# Mutating an antibody against an Nlp-family transcriptional regulator

The target is an Nlp-family transcriptional regulator from Rhodospirillales.

Target sequence: MALANQHPEDVKAAVRKTGITLTALGIRAGIPGATVRKCLYTPCPKGNRVVADYLGLDLFALWPEWYDRDGNRLSSRSRKTSAARSAGHRQKAAAA

Starting antibody Fv, with each chain numbered sequentially: VH: EVQLVESGGGLVQPGKSLKLSCEASGFTFSNLAMHWVRQAPGRGLESVAYINYDGSNKKYADAVKGRFTVSRDNAKNLLFLQMNILKSEDTAMYYCARNSAGLAYWGQGTMVTVSS VL: DIQMTQSPSSLPASLGDRVTINCQASQDVSDMLNWYQQKPGKAPKLLIYYANNLNDGVPSRFSGSGSGRDSSFTISSLESEDIGSYYCQQSNGVLWTFGPGTKLEIK

Computed backbone of the complex, before any changes:
Amino acid sequence: MALANQHPEDVKAAVRKTGITLTALGIRAGIPGATVRKCLYTPCPKGNRVVADYLGLDLFALWPEWYDRDGNRLSSRSRKTSAARSAGHRQKAAAA
Amino acid sequence: EVQLVESGGGLVQPGKSLKLSCEASGFTFSNLAMHWVRQAPGRGLESVAYINYDGSNKKYADAVKGRFTVSRDNAKNLLFLQMNILKSEDTAMYYCARNSAGLAYWGQGTMVTVSS
Amino acid sequence: DIQMTQSPSSLPASLGDRVTINCQASQDVSDMLNWYQQKPGKAPKLLIYYANNLNDGVPSRFSGSGSGRDSSFTISSLESEDIGSYYCQQSNGVLWTFGPGTKLEIK
């Protein structure tokens, strides 16, 4: 069975329901708020561990496309984290 | 092969202390949170404590807060449960279990009996 | 803490029966709900994680469903080795909590 990563907006909401922002979480953890935001979209172990630890979840619970059940980072870069992304974008930075 | 082995259980008097250990092997111990779960004889499962991958975040069941301390030594692949001010209701089989996609790996447990 | 309930508490059944065990959480746990089997004198064994995913090596006659506050666990055709206690457990809260258990017996 293939599991999908939690949607970035669902992760953001989970943090905000505890009463803090992603920036505040970054300050508490000693990392840039930009790193905390970025880690919701692309594998970033520093940011991913900060968010997962704060929510009391392991990395696999949040990002099964990026981490295995043993907590090891998978080698692949996922493009399946959001249905909102255009299919034509995969070729190059010819975005717009 | 993932293995978890608990030790340190035994018979103790109320008010005394006991320290449990859990030795982990077969995976990168420092990647994952760990849990202590207990089961009184003839009773259901009860979570006791949680500790995150580096020991910086710990959680406890209300029944043990202020009396129990969970800790880990990632260099030695050891998980600990320091149990202070033991009560008869702490009598149970104590399991360590590995976090990730539920509790897929458990030790065989170590029995703690608190009796006068 | 999130409180968990299970029904029934005891379930006598015959070989080949379809068996269903229900679980309720005191608040929304999304799909972060797991099911365990425990044999007397043994550690629990994870059967289902995240509501409906079979753990490795678990027979396909076991299944789970549900989300939010209500979940269920089904054995499609009961076999003799399925005797034991079954626990649901939420993994969405600060501390993971178990249901009180369901004892499954052959009648």

Every structure and binding outcome here is a prediction from a modeled interface, not a measurement.

1. What happens when heavy-chain L32F is paired with light-chain N52D? Prediction: computed binding drops sharply relative to the starting design, our first parent. Heavy-chain Leu32, in CDR-H1, rests against Asp70 in a target loop, while light-chain Asn52 has no stable contact. The variant yields no reliable pose. A phenyl ring may crowd that loop, but the added negative charge could also contribute.

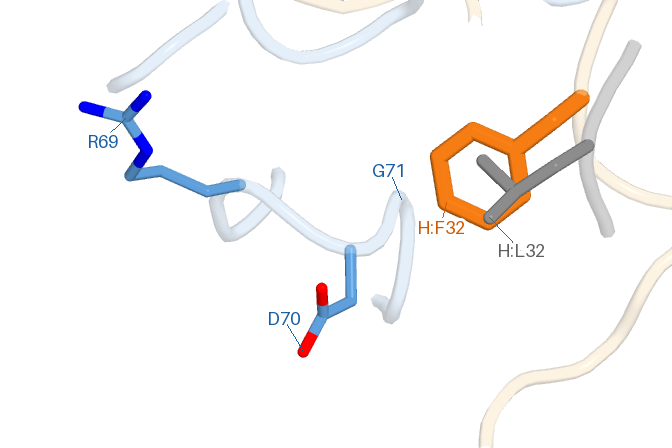
Heavy-chain L32F near target Arg69, Asp70 and Gly71, with the old side chain gray, the new one orange and target residues blue. Throughout, dashed lines are the polar contacts of just the one model drawn; the description keeps to bonds found in a majority of the models.

2. How do light-chain L54F and N55S fare in CDR-L2? Prediction: the variant is predicted to bind far worse. In the parent, Leu54 touches target Met1 and Asn55 hydrogen-bonds to target Arg69. Serine may be too short to keep that bond, and phenylalanine may fit Met1 poorly, though no dependable pose emerges to check either idea.

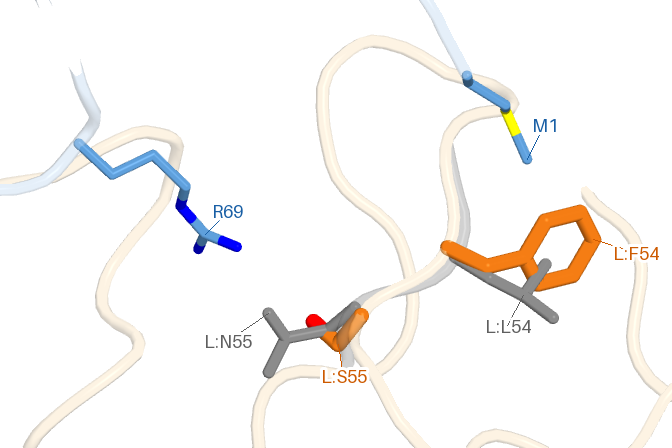
Light-chain L54F and N55S, overlaid on the parent's pose, with target Met1 and Arg69.

3. What about heavy-chain N99L with light-chain Y49R? Prediction: predicted affinity decreases steeply. Heavy-chain Asn99, in CDR-H3, only grazes target Asp58, whereas the light-chain framework residue Tyr49 lies against target Arg69. The variant cannot be placed with confidence. Replacing an aromatic neighbor of Arg69 with another positive charge is a plausible cause, although neither mutation is tested alone.

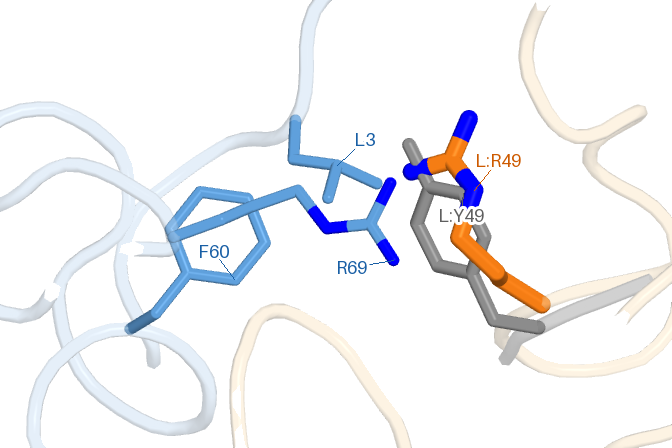
Light-chain Y49R, overlaid on the parent's pose, with target Leu3, Phe60 and Arg69.

4. Does light-chain D31G, in CDR-L1, make a difference? Prediction: computed binding goes up, and this variant becomes the parent. Neither aspartate nor glycine keeps a contact with the target, and heavy-chain Ser100 actually loses a hydrogen bond to target Asp58. The contacts therefore do not explain the gain. Removing a charge or loosening the loop might help indirectly.

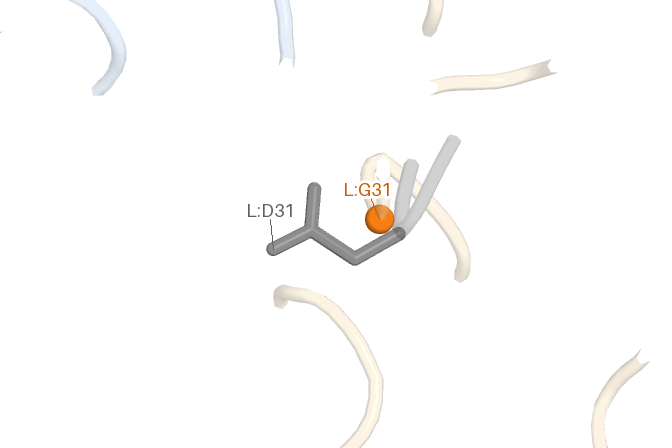
Light-chain D31G, with no target residue near enough to draw.

5. What do heavy-chain N57I and light-chain V94N do together? Prediction: the pair is predicted to boost binding, and both mutations carry forward. In CDR-H2, Asn57 hydrogen-bonds to Asp53 on a target helix, and Ile57 packs against that residue instead. Light-chain position 94 has no lasting contact on either side of this step. Heavy-chain Ser100 also trades a backbone hydrogen bond to target Asp58 for a side-chain one. The Asn57 bond appears dispensable, but neither mutation can take sole credit.

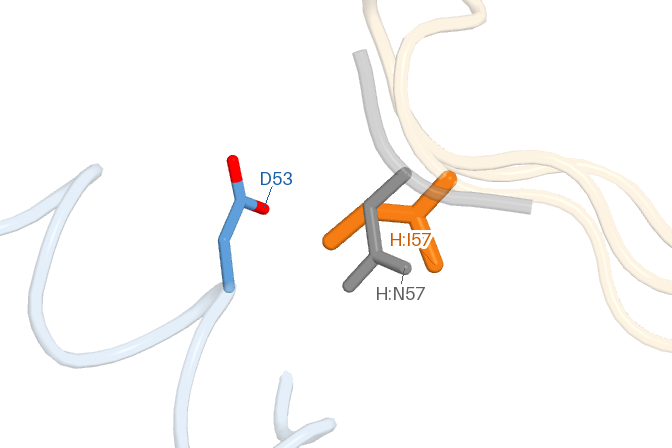
Heavy-chain N57I beside target Asp53.

6. How does light-chain G93N play out in CDR-L3? Prediction: computed binding is essentially unchanged, so the parent stays. Glycine and asparagine both just brush target Leu55, Gly56 and Leu57. Elsewhere, light-chain Met32 loses its packing on target Leu57, and light-chain Tyr50 its hydrogen bond to target Asp58. Position 93 seems to have room for a modest polar side chain.

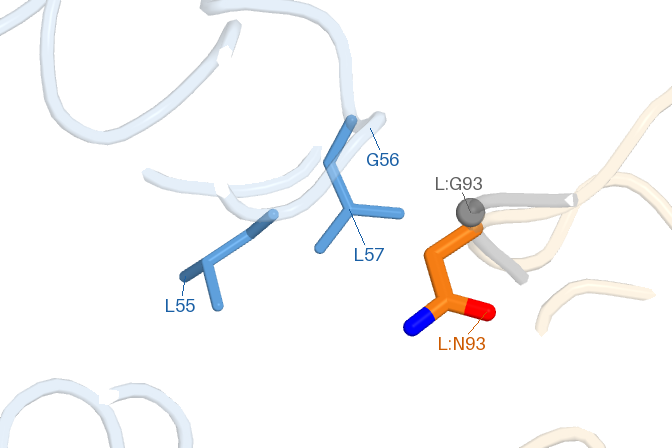
Light-chain G93N near target Leu55, Gly56 and Leu57.

7. What follows from heavy-chain R98P and S100V in CDR-H3? Prediction: the variant comes out far behind in the prediction. Arg98 forms a salt bridge with target Asp70 and hydrogen-bonds to the backbone of target Arg69. Ser100 bonds to that backbone too, and to target Asp58. Neither proline nor valine has a side chain capable of such bonds, which may be why no convincing pose remains.

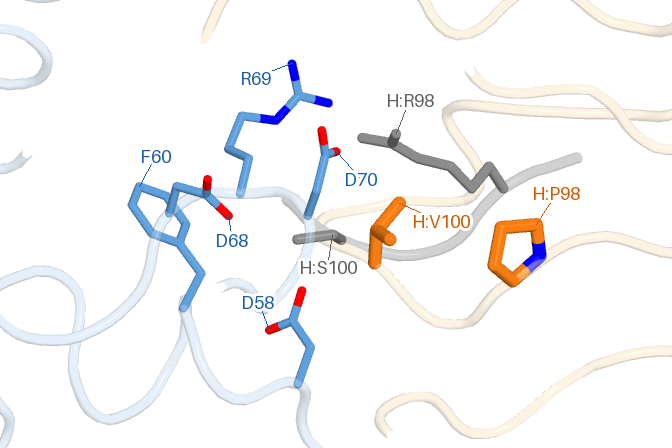
Heavy-chain R98P and S100V with target Asp58, Phe60, Asp68, Arg69 and Asp70.

8. What if heavy-chain L32F is combined with light-chain G93S? Prediction: predicted affinity decreases greatly. The parent's heavy-chain Leu32 sits against target Asp70 and its light-chain Gly93 skims target Leu55 through Leu57, but the variant finds no trustworthy pose. Since position 93 tolerates asparagine and L32F also appears in variant 1, the phenylalanine is the likelier cause.

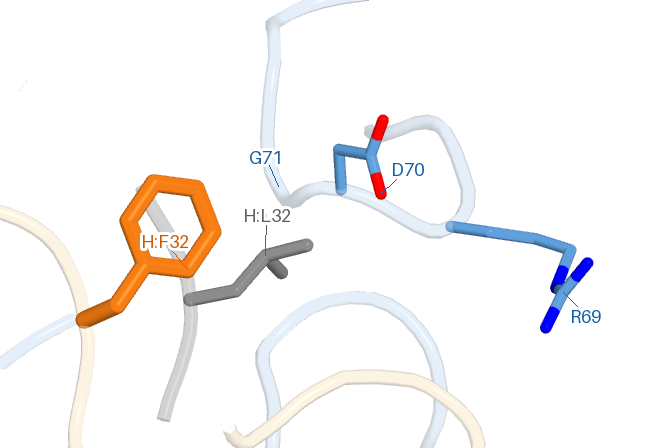
Heavy-chain L32F beside target Arg69, Asp70 and Gly71.

9. Where do light-chain G93D and W96Y take the design? Prediction: this variant comes out ahead in the prediction and becomes the parent. Of the target stretch that Gly93 brushes, Asp93 retains only a faint touch on Gly56. Tyr96 gives up the slight contact Trp96 has with that same glycine, and light-chain Met32 stops packing on target Leu57. These thinner contacts offer no explanation for the gain, which belongs to the two CDR-L3 mutations jointly.

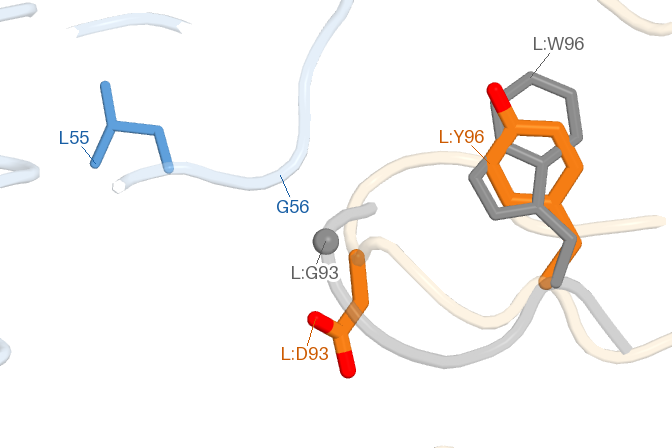
Light-chain G93D and W96Y near target Leu55 and Gly56.

10. What is the effect of heavy-chain Y53I in CDR-H2? Prediction: computed binding goes down a long way. Tyr53 lies across target Arg49 and Asp53, while isoleucine hardly reaches Asp53 and misses Arg49. Heavy-chain Asn31 also loses its hold on target Asp70 and Gly71, and now bonds to Arg49 through its side chain instead of its backbone. The broad ring probably both covers this helical surface and helps seat neighboring CDR-H1.

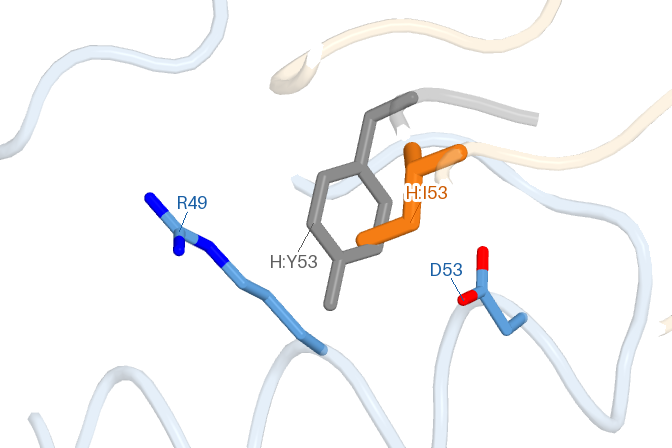
Heavy-chain Y53I with target Arg49 and Asp53.

11. How about heavy-chain N52T and I57L? Prediction: together they are predicted to diminish binding severely. Asn52 hydrogen-bonds to target Asp53, whereas Thr52 merely packs against it. Leu57 makes much lighter contact with that aspartate than Ile57 does, and light-chain Asn94 loses the packing it has on target Gly56 in the current parent. Asp53 seems to favor a well-placed hydrogen-bond donor with close packing alongside, though the two mutations cannot be separated.

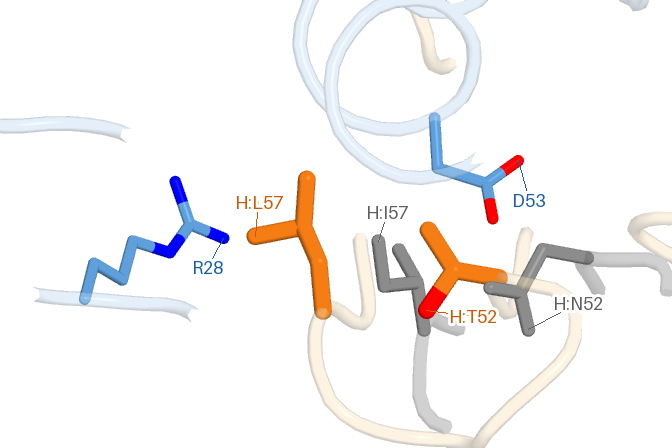
Heavy-chain N52T and I57L with target Arg28 and Asp53.

12. What does heavy-chain R98P do alone? Prediction: the variant is predicted to bind worse. Proline keeps none of the arginine's contacts with target Arg69 and Asp70, including the salt bridge. Heavy-chain Ser100 picks up a hydrogen bond to Asp70 but stops packing on Arg69, and heavy-chain Ala101 loses a backbone bond to target Asp58. Lost charge pairing and a constrained backbone could both matter. The milder drop than in variant 7 suggests that S100V adds harm there, although the parents differ.

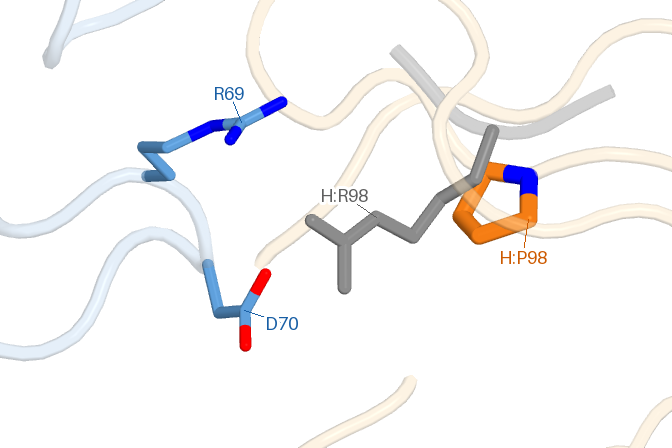
Heavy-chain R98P near target Arg69 and Asp70.

13. What comes of heavy-chain L32Y with light-chain Y50K? Prediction: computed binding goes down dramatically, with no credible pose. Heavy-chain Leu32, next to target Asp70, again becomes an aromatic residue. Light-chain Tyr50, in CDR-L2, nestles against target Leu3, Phe60 and Ala61 and hydrogen-bonds to target Asp58. Lysine could in principle pair with that aspartate but would cover the hydrophobic patch poorly. Either mutation might account for the loss.

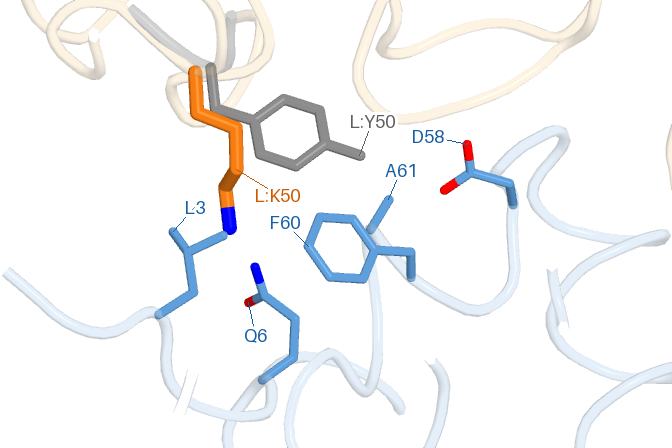
Light-chain Y50K, overlaid on the parent's pose, with target Leu3, Gln6, Asp58, Phe60 and Ala61.

14. How do light-chain S91L and N92Y affect things? Prediction: the variant is predicted to bind much worse. Old and new residues alike only skim the target around Leu57. The clearer changes are in the heavy chain: Asn31 loses contact with target Asp70 and Gly71, and Arg98 loses its bond to the target Arg69 backbone, although Ser100 gains one to Asp70. Extra bulk in CDR-L3 may shift how the whole antibody sits.

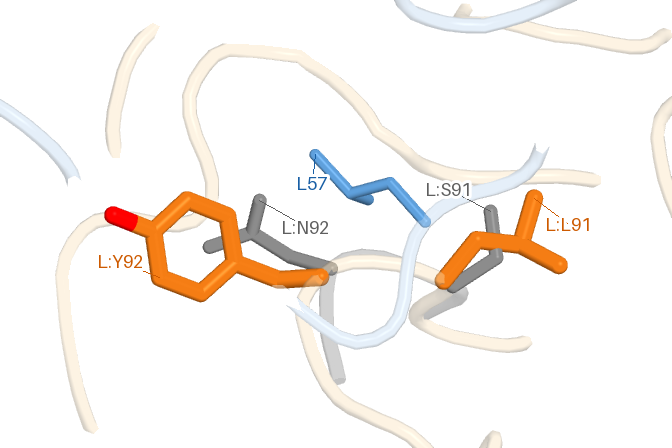
Light-chain S91L and N92Y beside target Leu57.

15. What results from heavy-chain L32G and light-chain N92Q? Prediction: predicted affinity decreases. Heavy-chain Gly32 scarcely touches target Asp70, where leucine packs against it, and light-chain Gln92 stays as marginal near target Leu57 as asparagine. Heavy-chain Asn31 and Arg98 lose the same contacts as in variant 14. Glycine may leave the target loop unsupported, but both variants also enlarge light-chain position 92, so the cause remains open.

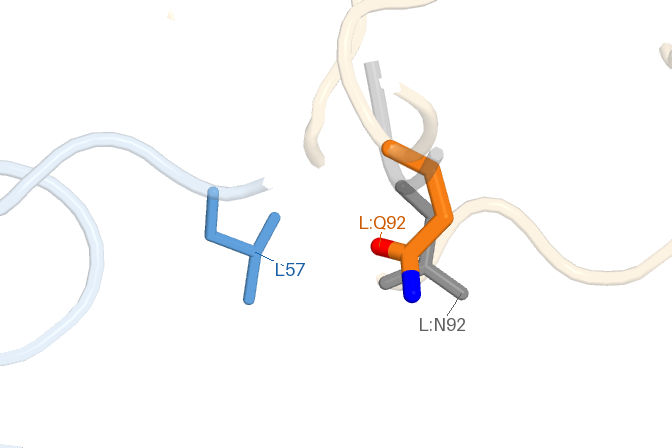
Light-chain N92Q beside target Leu57.

The best design overall is variant 9, which carries heavy-chain N57I and light-chain D31G, G93D, V94N and W96Y. It has a confidently modeled interface and is predicted to bind far better than the starting antibody.

Final sequence: VH: EVQLVESGGGLVQPGKSLKLSCEASGFTFSNLAMHWVRQAPGRGLESVAYINYDGSIKKYADAVKGRFTVSRDNAKNLLFLQMNILKSEDTAMYYCARNSAGLAYWGQGTMVTVSS VL: DIQMTQSPSSLPASLGDRVTINCQASQDVSGMLNWYQQKPGKAPKLLIYYANNLNDGVPSRFSGSGSGRDSSFTISSLESEDIGSYYCQQSNDNLYTFGPGTKLEIK

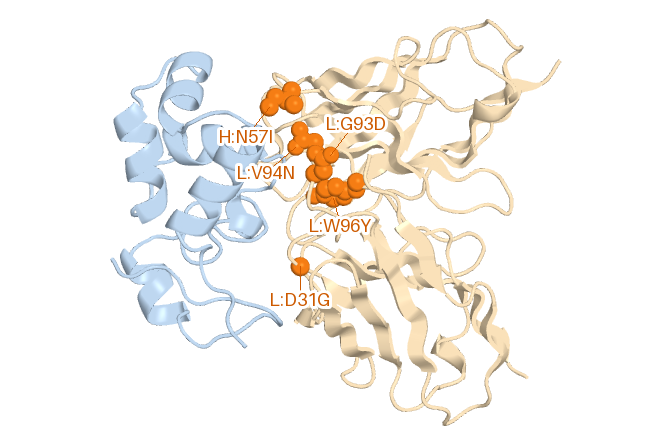
The final complex, with the target pale blue, the antibody pale orange and side chains that differ from the start as orange spheres.

So what does this target want? At its loop from Arg69 to Asn72, the predictions favor a positive charge at heavy-chain Arg98 to meet Asp70, hydrogen bonding from heavy-chain Asn31 and Ser100, and a medium aliphatic side chain at heavy-chain Leu32. Target Arg69 is also held by heavy-chain Ala101, the ring of light-chain Tyr49 and the amide of light-chain Asn55.

At target Arg49 and Asp53, they favor the aromatic heavy-chain Tyr53, with heavy-chain Asn52 hydrogen-bonding and Ile57 packing alongside. The target's hydrophobic patch of Leu3, Phe60 and Ala61 suits the ring of light-chain Tyr50, and in the final model light-chain Asn94 adds a hydrogen bond to the target Gly56 backbone.

The clearest changes to avoid are heavy-chain Y53I and R98P, each predicted to diminish binding alone. Paired mutations also argue, less directly, against aromatics or glycine at heavy-chain 32, positive charges at light-chain 49 and 50, and extra bulk at light-chain 91 and 92. The predicted gains come from the edges of the interface, with its central side chains left in place.